Researcher: The target is a DUF1330 domain-containing protein from Enterobacteriaceae.

Target sequence: MLHDKSAYLVGNFTITNPLLMKEYLAQAGPLVQTFGGKMVLSTDALKPLEGSAQAVFIIIQFPDMEKASSFYQSEEYAPVKQLRIEATTGGFLALTDDQSAHN

Starting nanobody sequence: QVKLEESGGGLVQAGGSLRLSCAASGRTFSDYAMGWFRQTPGKERELVAAIGRNPEHIHYADSVKGRFTISRDNAKSTVYLQMNSLKPEDTAVYYCAAYNYLRAELYWGPGTQVTVSS

This is the structural model for those sequences.
Amino acid sequence: MLHDKSAYLVGNFTITNPLLMKEYLAQAGPLVQTFGGKMVLSTDALKPLEGSAQAVFIIIQFPDMEKASSFYQSEEYAPVKQLRIEATTGGFLALTDDQSAHN
Amino acid sequence: QVKLEESGGGLVQAGGSLRLSCAASGRTFSDYAMGWFRQTPGKERELVAAIGRNPEHIHYADSVKGRFTISRDNAKSTVYLQMNSLKPEDTAVYYCAAYNYLRAELYWGPGTQVTVSS
Repeated sequence: MLHDKSAYLVGNFTITNPLLMKEYLAQAGPLVQTFGGKMVLSTDALKPLEGSAQAVFIIIQFPDMEKASSFYQSEEYAPVKQLRIEATTGGFLALTDDQSAHN
Repeated sequence: QVKLEESGGGLVQAGGSLRLSCAASGRTFSDYAMGWFRQTPGKERELVAAIGRNPEHIHYADSVKGRFTISRDNAKSTVYLQMNSLKPEDTAVYYCAAYNYLRAELYWGPGTQVTVSS
């Protein structure tokens, strides 16, 4: 635990199909939990100060990069991912660990 | 528990303008992102324009960019769609939607007909 770097899935997007987004969330939530993920920040009112950004911003924490990558690449997530892609536009989805962490 | 009611639809000639309004009642209007969707017979409901809880977040469908403007007035609990340079292809039932991503809430109005004649 103290010797592993947590990983973070960071998302920024605009919802264009809110019904489909609800379906995505219902299916993605349990899968995130199965891979040990927890939502640590979520907003639909992100305020850009510089540059451009979409309204929805999320950070999901995973135990490590292997868990986060396994979630994203899993066969179970693949069809669920398509729901999110169809429900949203713009922004990005990215993975990172905490490079400032020293264990 | 949000009730939405659209108004301002009707018959208009191509090239004309209409302004749709959607009045919300019930829960706090400022907690919701708002959108306008439209539907023609035999097709699925499609996004026209969306405006976030932060009104700086606005999105338009490509087919309406430059012609339609979405806005909101939180004091009046109302969202608007100004539709300019209307085309026959804009003919549809227009639905107001209110949604909150964090609470997984989605509400629809009953819709208002817009008919654009040539």

Modeller: All structures and binding outcomes here are computed predictions, with no measurements behind them.

Researcher: Numbering each chain sequentially, what happens with the binder's leucine 106 to phenylalanine, in the CDR3 loop?

Modeller: Leu106 rests against the target's helical Pro18 and Leu19. The mutant is expected to be a much weaker binder. The ring keeps Pro18 but trades Leu19 for Lys22, while the binder's Trp108 picks up Leu19. Contacts with the target's Ile15, Gln54 and Ile58 disappear elsewhere, suggesting that the extra bulk shifts the fit.

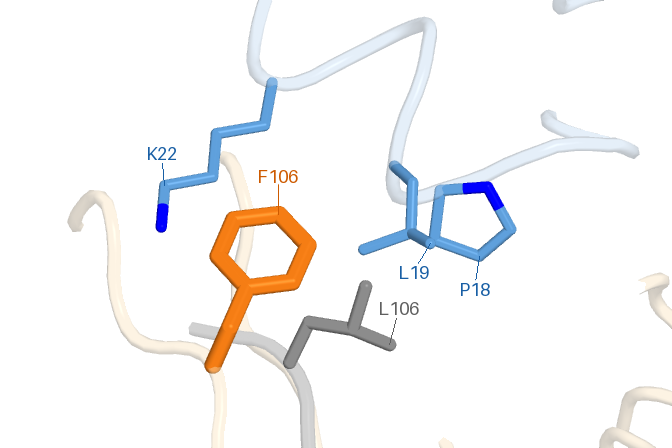
Leucine 106 to phenylalanine beside the target's Pro18, Leu19 and Lys22, with the old side chain gray, the new one orange and target residues blue. The close-ups each come from a single predicted structure, whose polar contacts are dashed; a bond that most other predictions lack is treated as absent in the text.

Researcher: What about arginine 53 to tyrosine, in CDR2, with leucine 106 to methionine?

Modeller: Arg53 forms a salt bridge with the target's Asp44 and touches Ala45, while Leu106 lies on the helix. The modelled interface deteriorates sharply, and no reliable binding arrangement emerges. Losing the charge pair is a plausible cause, but the methionine could also contribute.

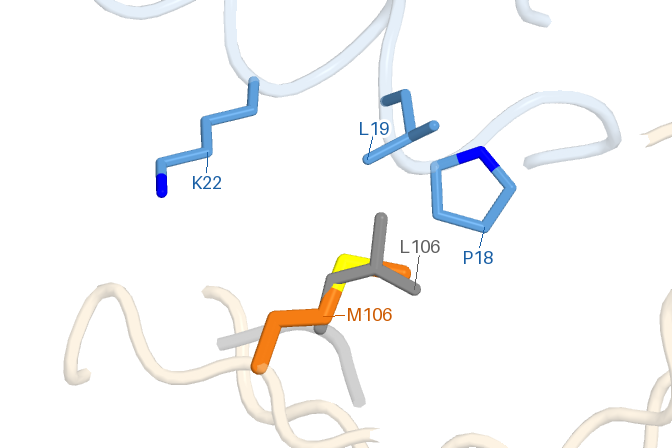
Leucine 106 to methionine, with the target's Pro18, Leu19 and Lys22.

Researcher: And glutamate 56 to serine together with alanine 104 to phenylalanine?

Modeller: Both are peripheral: Glu56 in CDR2 grazes the target's Lys47 and Pro48, and Ala104 in CDR3 grazes Lys22. This is predicted to be a far weaker binder. Ser56 makes no lasting contact, Phe104 reaches the target's Leu25, and the binder's His57 loses Gln54. Either removing a negative charge near Lys47 or crowding the helix might be responsible.

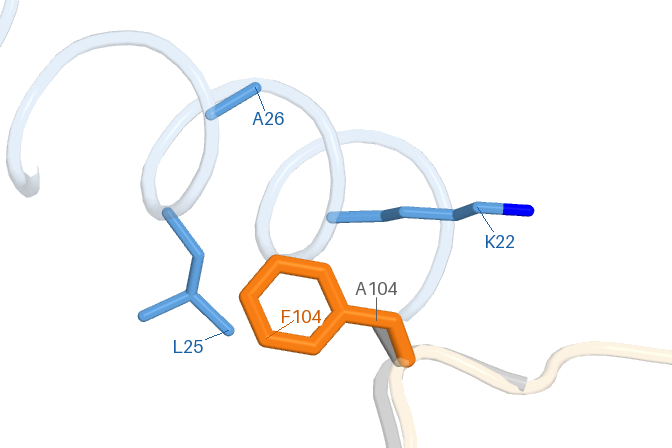
Alanine 104 to phenylalanine, with the target's Lys22, Leu25 and Ala26.

Researcher: How does tyrosine 101 to lysine fare?

Modeller: Tyr101, in CDR3, sits in a largely hydrophobic target pocket formed by Phe13, Ile15, Met21, Leu25, Val56 and Ile58, and also touches Asp44. The modelled interface deteriorates severely, leaving no dependable placement for the nanobody. Lysine probably cannot fill the space as a ring does, and burying its charge would be costly.

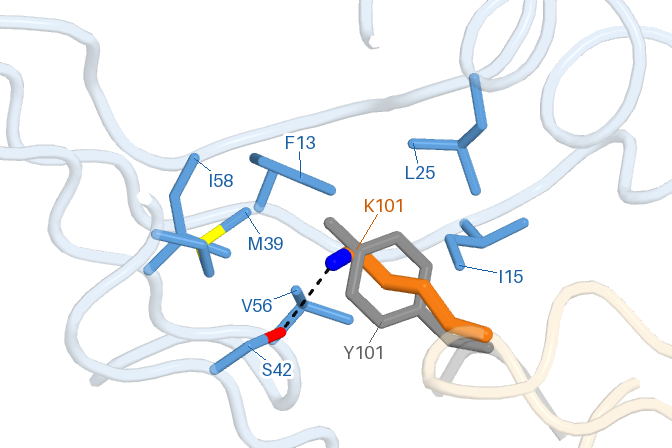
Tyrosine 101 to lysine, with target residues including Phe13, Ile15, Leu25, Val56 and Ile58.

Researcher: Suppose we pair asparagine 54 to histidine with tyrosine 101 to phenylalanine?

Modeller: Asn54 in CDR2 touches the target's Ala45, and Tyr101 fills that pocket. The mutant is expected to be a stronger binder, and both swaps enter the baseline, the best design so far. His54 hydrogen-bonds to the backbone of Ala45 and reaches Lys47. Phe101 retains the pocket contacts and adds a hydrogen bond from its own backbone to Asp44. Shedding the hydroxyl may suit the oily surroundings, though either swap could supply the gain.

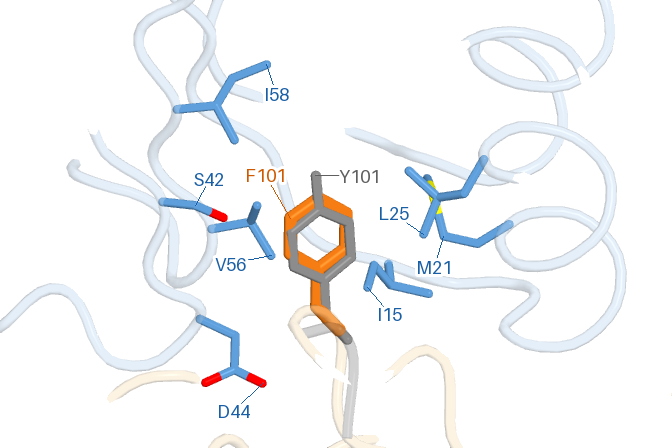
Tyrosine 101 to phenylalanine, with target residues including Ile15, Met21, Leu25 and Asp44.

Researcher: On this baseline, what does leucine 106 to phenylalanine do?

Modeller: Leu106 still meets the target's Pro18 and Leu19. The modelled interface again deteriorates greatly. Phe106 exchanges Leu19 for Lys22, and the binder's Trp108 takes up Leu19. The more distant contacts survive this time, so a poor local fit for the ring is the likelier explanation.

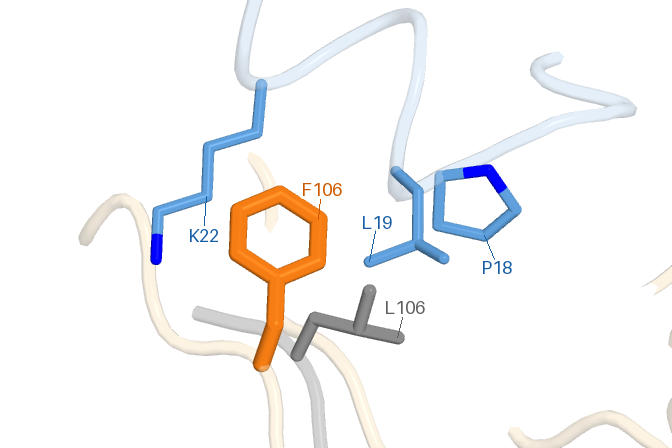
Leucine 106 to phenylalanine, near the target's Pro18, Leu19 and Lys22.

Researcher: What of tyrosine 99 to tryptophan plus leucine 106 to valine?

Modeller: Tyr99 in CDR3 lies against the target's Ile15 and Pro18, and Leu106 against Pro18 and Leu19. The modelled interface improves, and the baseline takes both swaps. Each new residue keeps the same partners, so the contacts alone do not explain it. A broader ring and a more compact neighbour may fit better around Pro18.

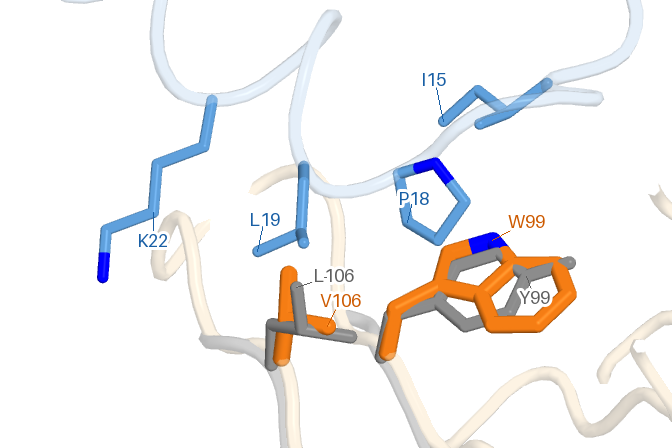
Tyrosine 99 to tryptophan and leucine 106 to valine, with the target's Ile15, Pro18, Leu19 and Lys22.

Researcher: And histidine 57 to tyrosine with valine 106 to leucine?

Modeller: His57 in CDR2 hydrogen-bonds to the backbone of the target's Leu46 and touches Pro48, Gln54 and Ala55. Val106 covers Pro18 and Leu19. Against the baseline, this is expected to be a weaker binder. Yet Tyr57 keeps the bond and adds packing against Leu46, Leu106 adds Lys22, and the binder's His59 gains Thr16. The larger side chains may fit less comfortably despite touching more, but the cause is unclear.

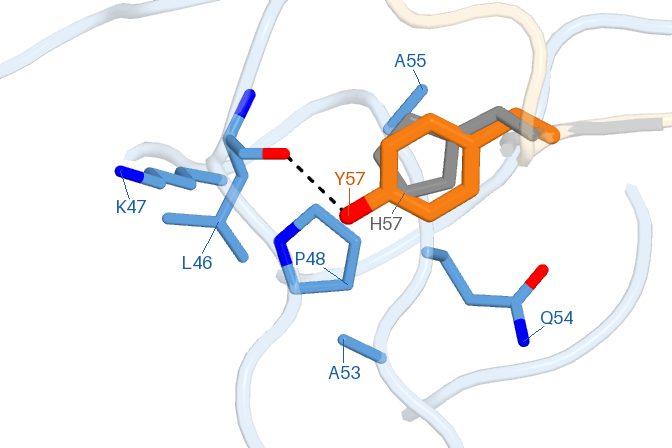
Histidine 57 to tyrosine, with the target's Leu46, Pro48, Gln54 and Ala55.

Researcher: What follows from asparagine 100 to serine and phenylalanine 101 to asparagine?

Modeller: Asn100 in CDR3 only brushes the target's Asp44, whereas Phe101 occupies the pocket. The prediction is a much weaker binder. Ser100 stays marginal. Asn101 preserves the backbone bond to Asp44 but, of the hydrophobic lining, touches only Ile15. A small polar residue probably leaves the pocket underfilled, although the swaps are not separated here.

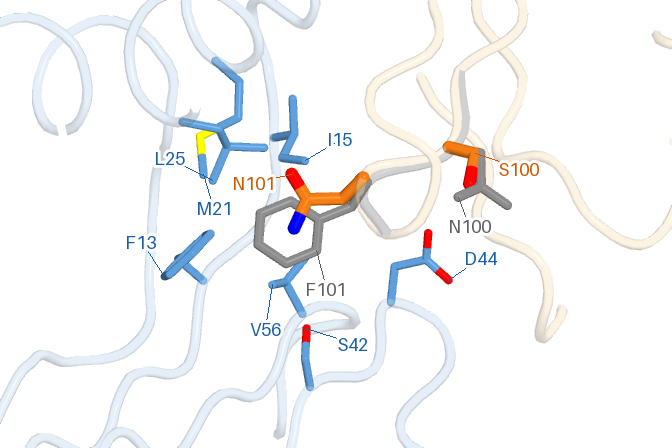
Asparagine 100 to serine and phenylalanine 101 to asparagine, with target residues including Phe13, Ile15, Leu25 and Asp44.

Researcher: How about histidine 54 to tyrosine with phenylalanine 101 to valine?

Modeller: His54 bonds to the backbone of the target's Ala45 and touches Lys47, while Phe101 spans the pocket. The modelled interface deteriorates by a wide margin. Tyr54 adds Leu46 but loses its hydrogen bond. Val101 touches the target's Ile15, Pro18, Met21 and Leu25, but loses Phe13, Val56, Ile58 and Asp44, and the binder's Trp99 loses Ile15. Valine seems too short despite being hydrophobic, though Tyr54 may share the blame.

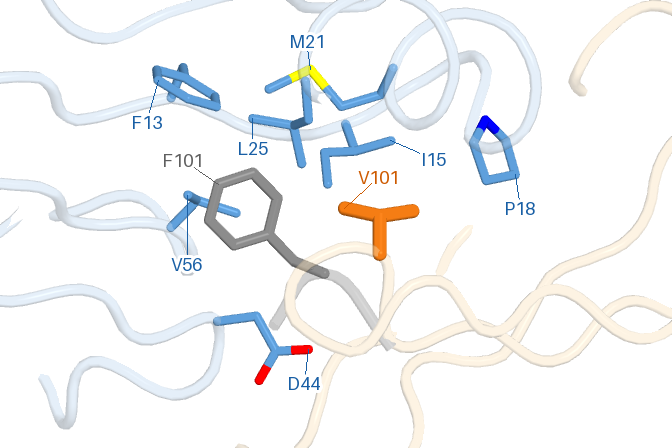
Phenylalanine 101 to valine, with target residues including Phe13, Ile15, Met21, Leu25 and Val56.

Researcher: And asparagine 100 to arginine alongside leucine 102 to glutamine?

Modeller: Asn100 skims the target's Asp44, and Leu102 in CDR3 lies against Ser42 and Thr43. A weaker binder is expected. Arg100 forms no salt bridge with Asp44, and Gln102 makes only glancing contact with Ser42 and Asp44, although the binder's Ala104 gains Lys22. Losing leucine's snug fit may matter, as may arginine's bulk.

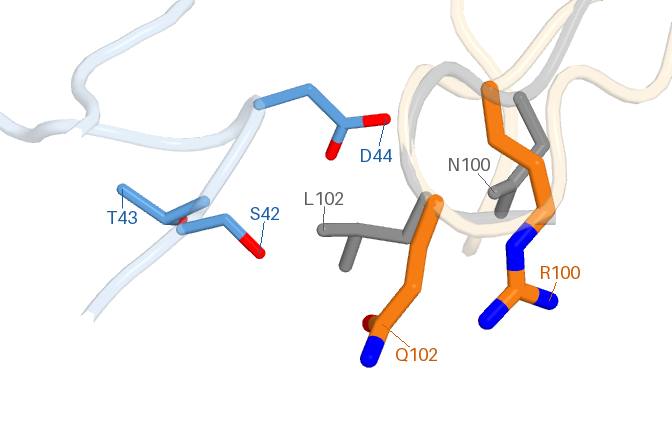
Asparagine 100 to arginine and leucine 102 to glutamine, with the target's Ser42, Thr43 and Asp44.

Researcher: What does asparagine 100 to serine do alone?

Modeller: Asn100 has just that faint contact with the target's Asp44. The modelled interface improves, and Ser100 joins the baseline. Serine itself hardly touches Asp44, but the backbone of the binder's Leu102 now hydrogen-bonds to it. The smaller side chain may let the loop settle closer. This also points to Asn101 as the problem in the earlier pairing.

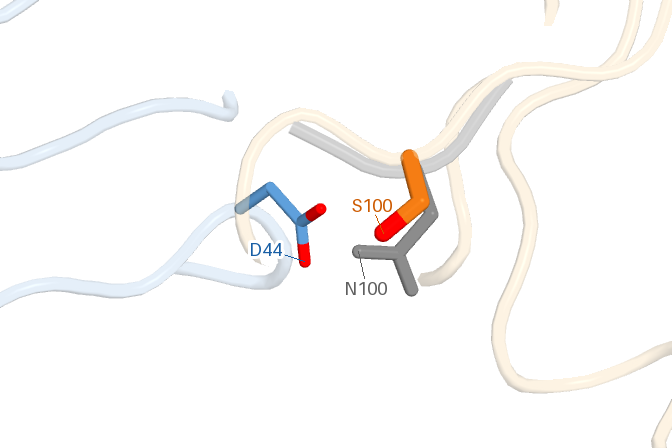
Asparagine 100 to serine, beside the target's Asp44.

Researcher: Then what about serine 100 to glutamate?

Modeller: Ser100 sits at the fringe of the target's Asp44. This mutant is expected to be a far weaker binder. Glu100 makes little contact either, but the binder's Leu102 loses its hold on Thr43 and Asp44, including the hydrogen bond. A longer, negative side chain near the aspartate plausibly pushes the loop away.

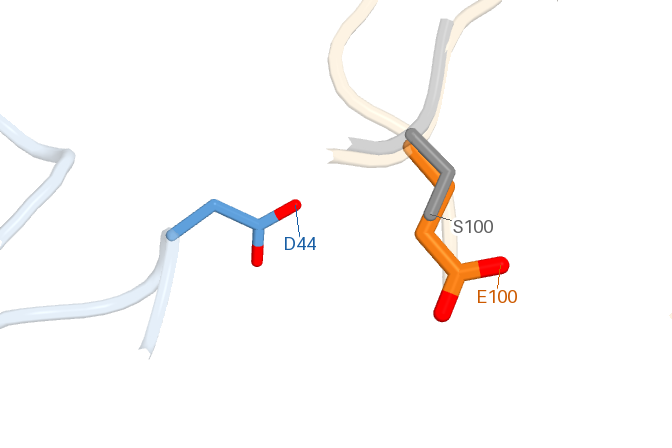
Serine 100 to glutamate, beside the target's Asp44.

Researcher: What happens with histidine 59 to phenylalanine?

Modeller: In this baseline, His59 in CDR2 lightly brushes the target's Thr14, Thr16 and Thr89. The modelled interface is essentially unchanged, so the baseline keeps histidine. Phe59 rests more fully on Thr16 and Thr89, but covering this polar edge apparently earns little.

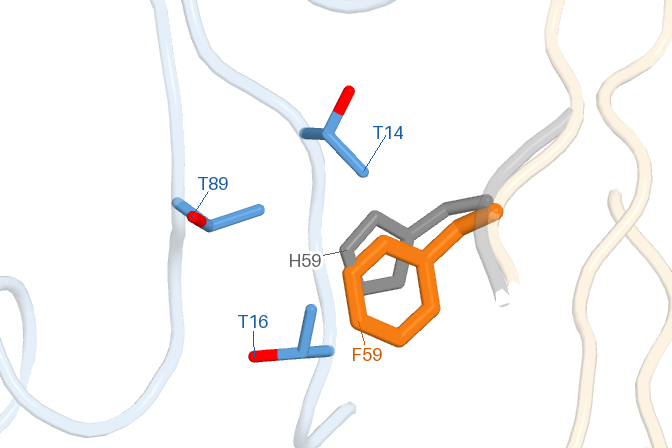
Histidine 59 to phenylalanine, with the target's Thr14, Thr16 and Thr89.

Researcher: And histidine 59 to serine with phenylalanine 101 to tyrosine?

Modeller: His59 skirts those threonines, while Phe101 fills the pocket and bonds through its backbone to the target's Asp44. The modelled interface deteriorates. Ser59 retains only a slight touch on Thr14, and Tyr101 keeps all of phenylalanine's contacts. A hydroxyl may be unwelcome in the pocket, consistent with the earlier gain, but shrinking residue 59 could also cost something.

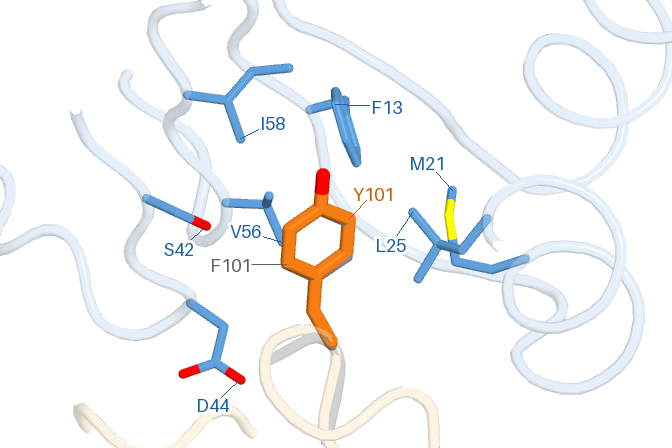
Phenylalanine 101 to tyrosine, with target residues including Phe13, Met21, Leu25, Asp44 and Ile58.

Researcher: What about histidine 59 to tyrosine with leucine 102 to arginine?

Modeller: His59 borders the threonines, and Leu102 lies along the target's Ser42, Thr43 and Asp44, with its backbone bond to Asp44. The mutant is expected to be a much weaker binder. Tyr59 meets Thr16 and Thr89, while Arg102 scarcely reaches leucine's partners and loses the bond. Since a similar ring at 59 is neutral, arginine is the likelier cause.

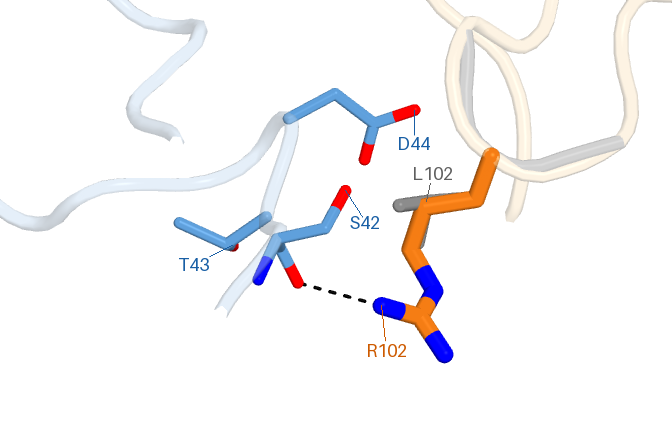
Leucine 102 to arginine, with the target's Ser42, Thr43 and Asp44.

Researcher: Which design comes out best overall?

Modeller: The baseline carrying His54, Trp99, Ser100, Phe101 and Val106. It is expected to be a much stronger binder than the start, and its interface is confidently predicted.

Final sequence: QVKLEESGGGLVQAGGSLRLSCAASGRTFSDYAMGWFRQTPGKERELVAAIGRHPEHIHYADSVKGRFTISRDNAKSTVYLQMNSLKPEDTAVYYCAAWSFLRAEVYWGPGTQVTVSS

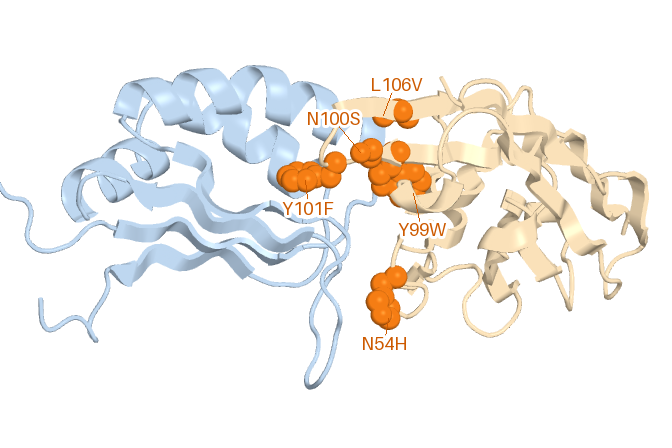
The final complex, with the target pale blue, the binder pale orange and side chains that differ from the start as orange spheres.

Researcher: So what does this target want from a binder?

Modeller: The predictions favor an aromatic ring at binder position 101, with phenylalanine in the best design, filling the pocket lined by the target's Phe13, Ile15, Met21, Leu25, Val56 and Ile58. Mutants with short or charged residues there fare poorly.

The target's Asp44 is the polar anchor, accepting a salt bridge from the binder's Arg53 and hydrogen bonds from the backbones of Phe101 and Leu102. That arrangement favors small, neutral serine at 100 and leucine at 102, and argues against glutamate at 100 or long polar side chains at 102.

Around the target's Pro18 and Leu19, the predictions favor hydrophobic cover from the binder's Trp99 and compact Val106, supported by framework Phe37 and Trp108. Phenylalanine at 106 is best avoided.

In CDR2, His57 bonds to the backbone of the target's Leu46, and His54 rests on Lys47, though its bond to Ala45 is absent from the final model. Position 59 tolerates phenylalanine without benefit. Throughout, the predictions favor side chains that fit their site and preserve the backbone bonds over those that simply touch more of the target.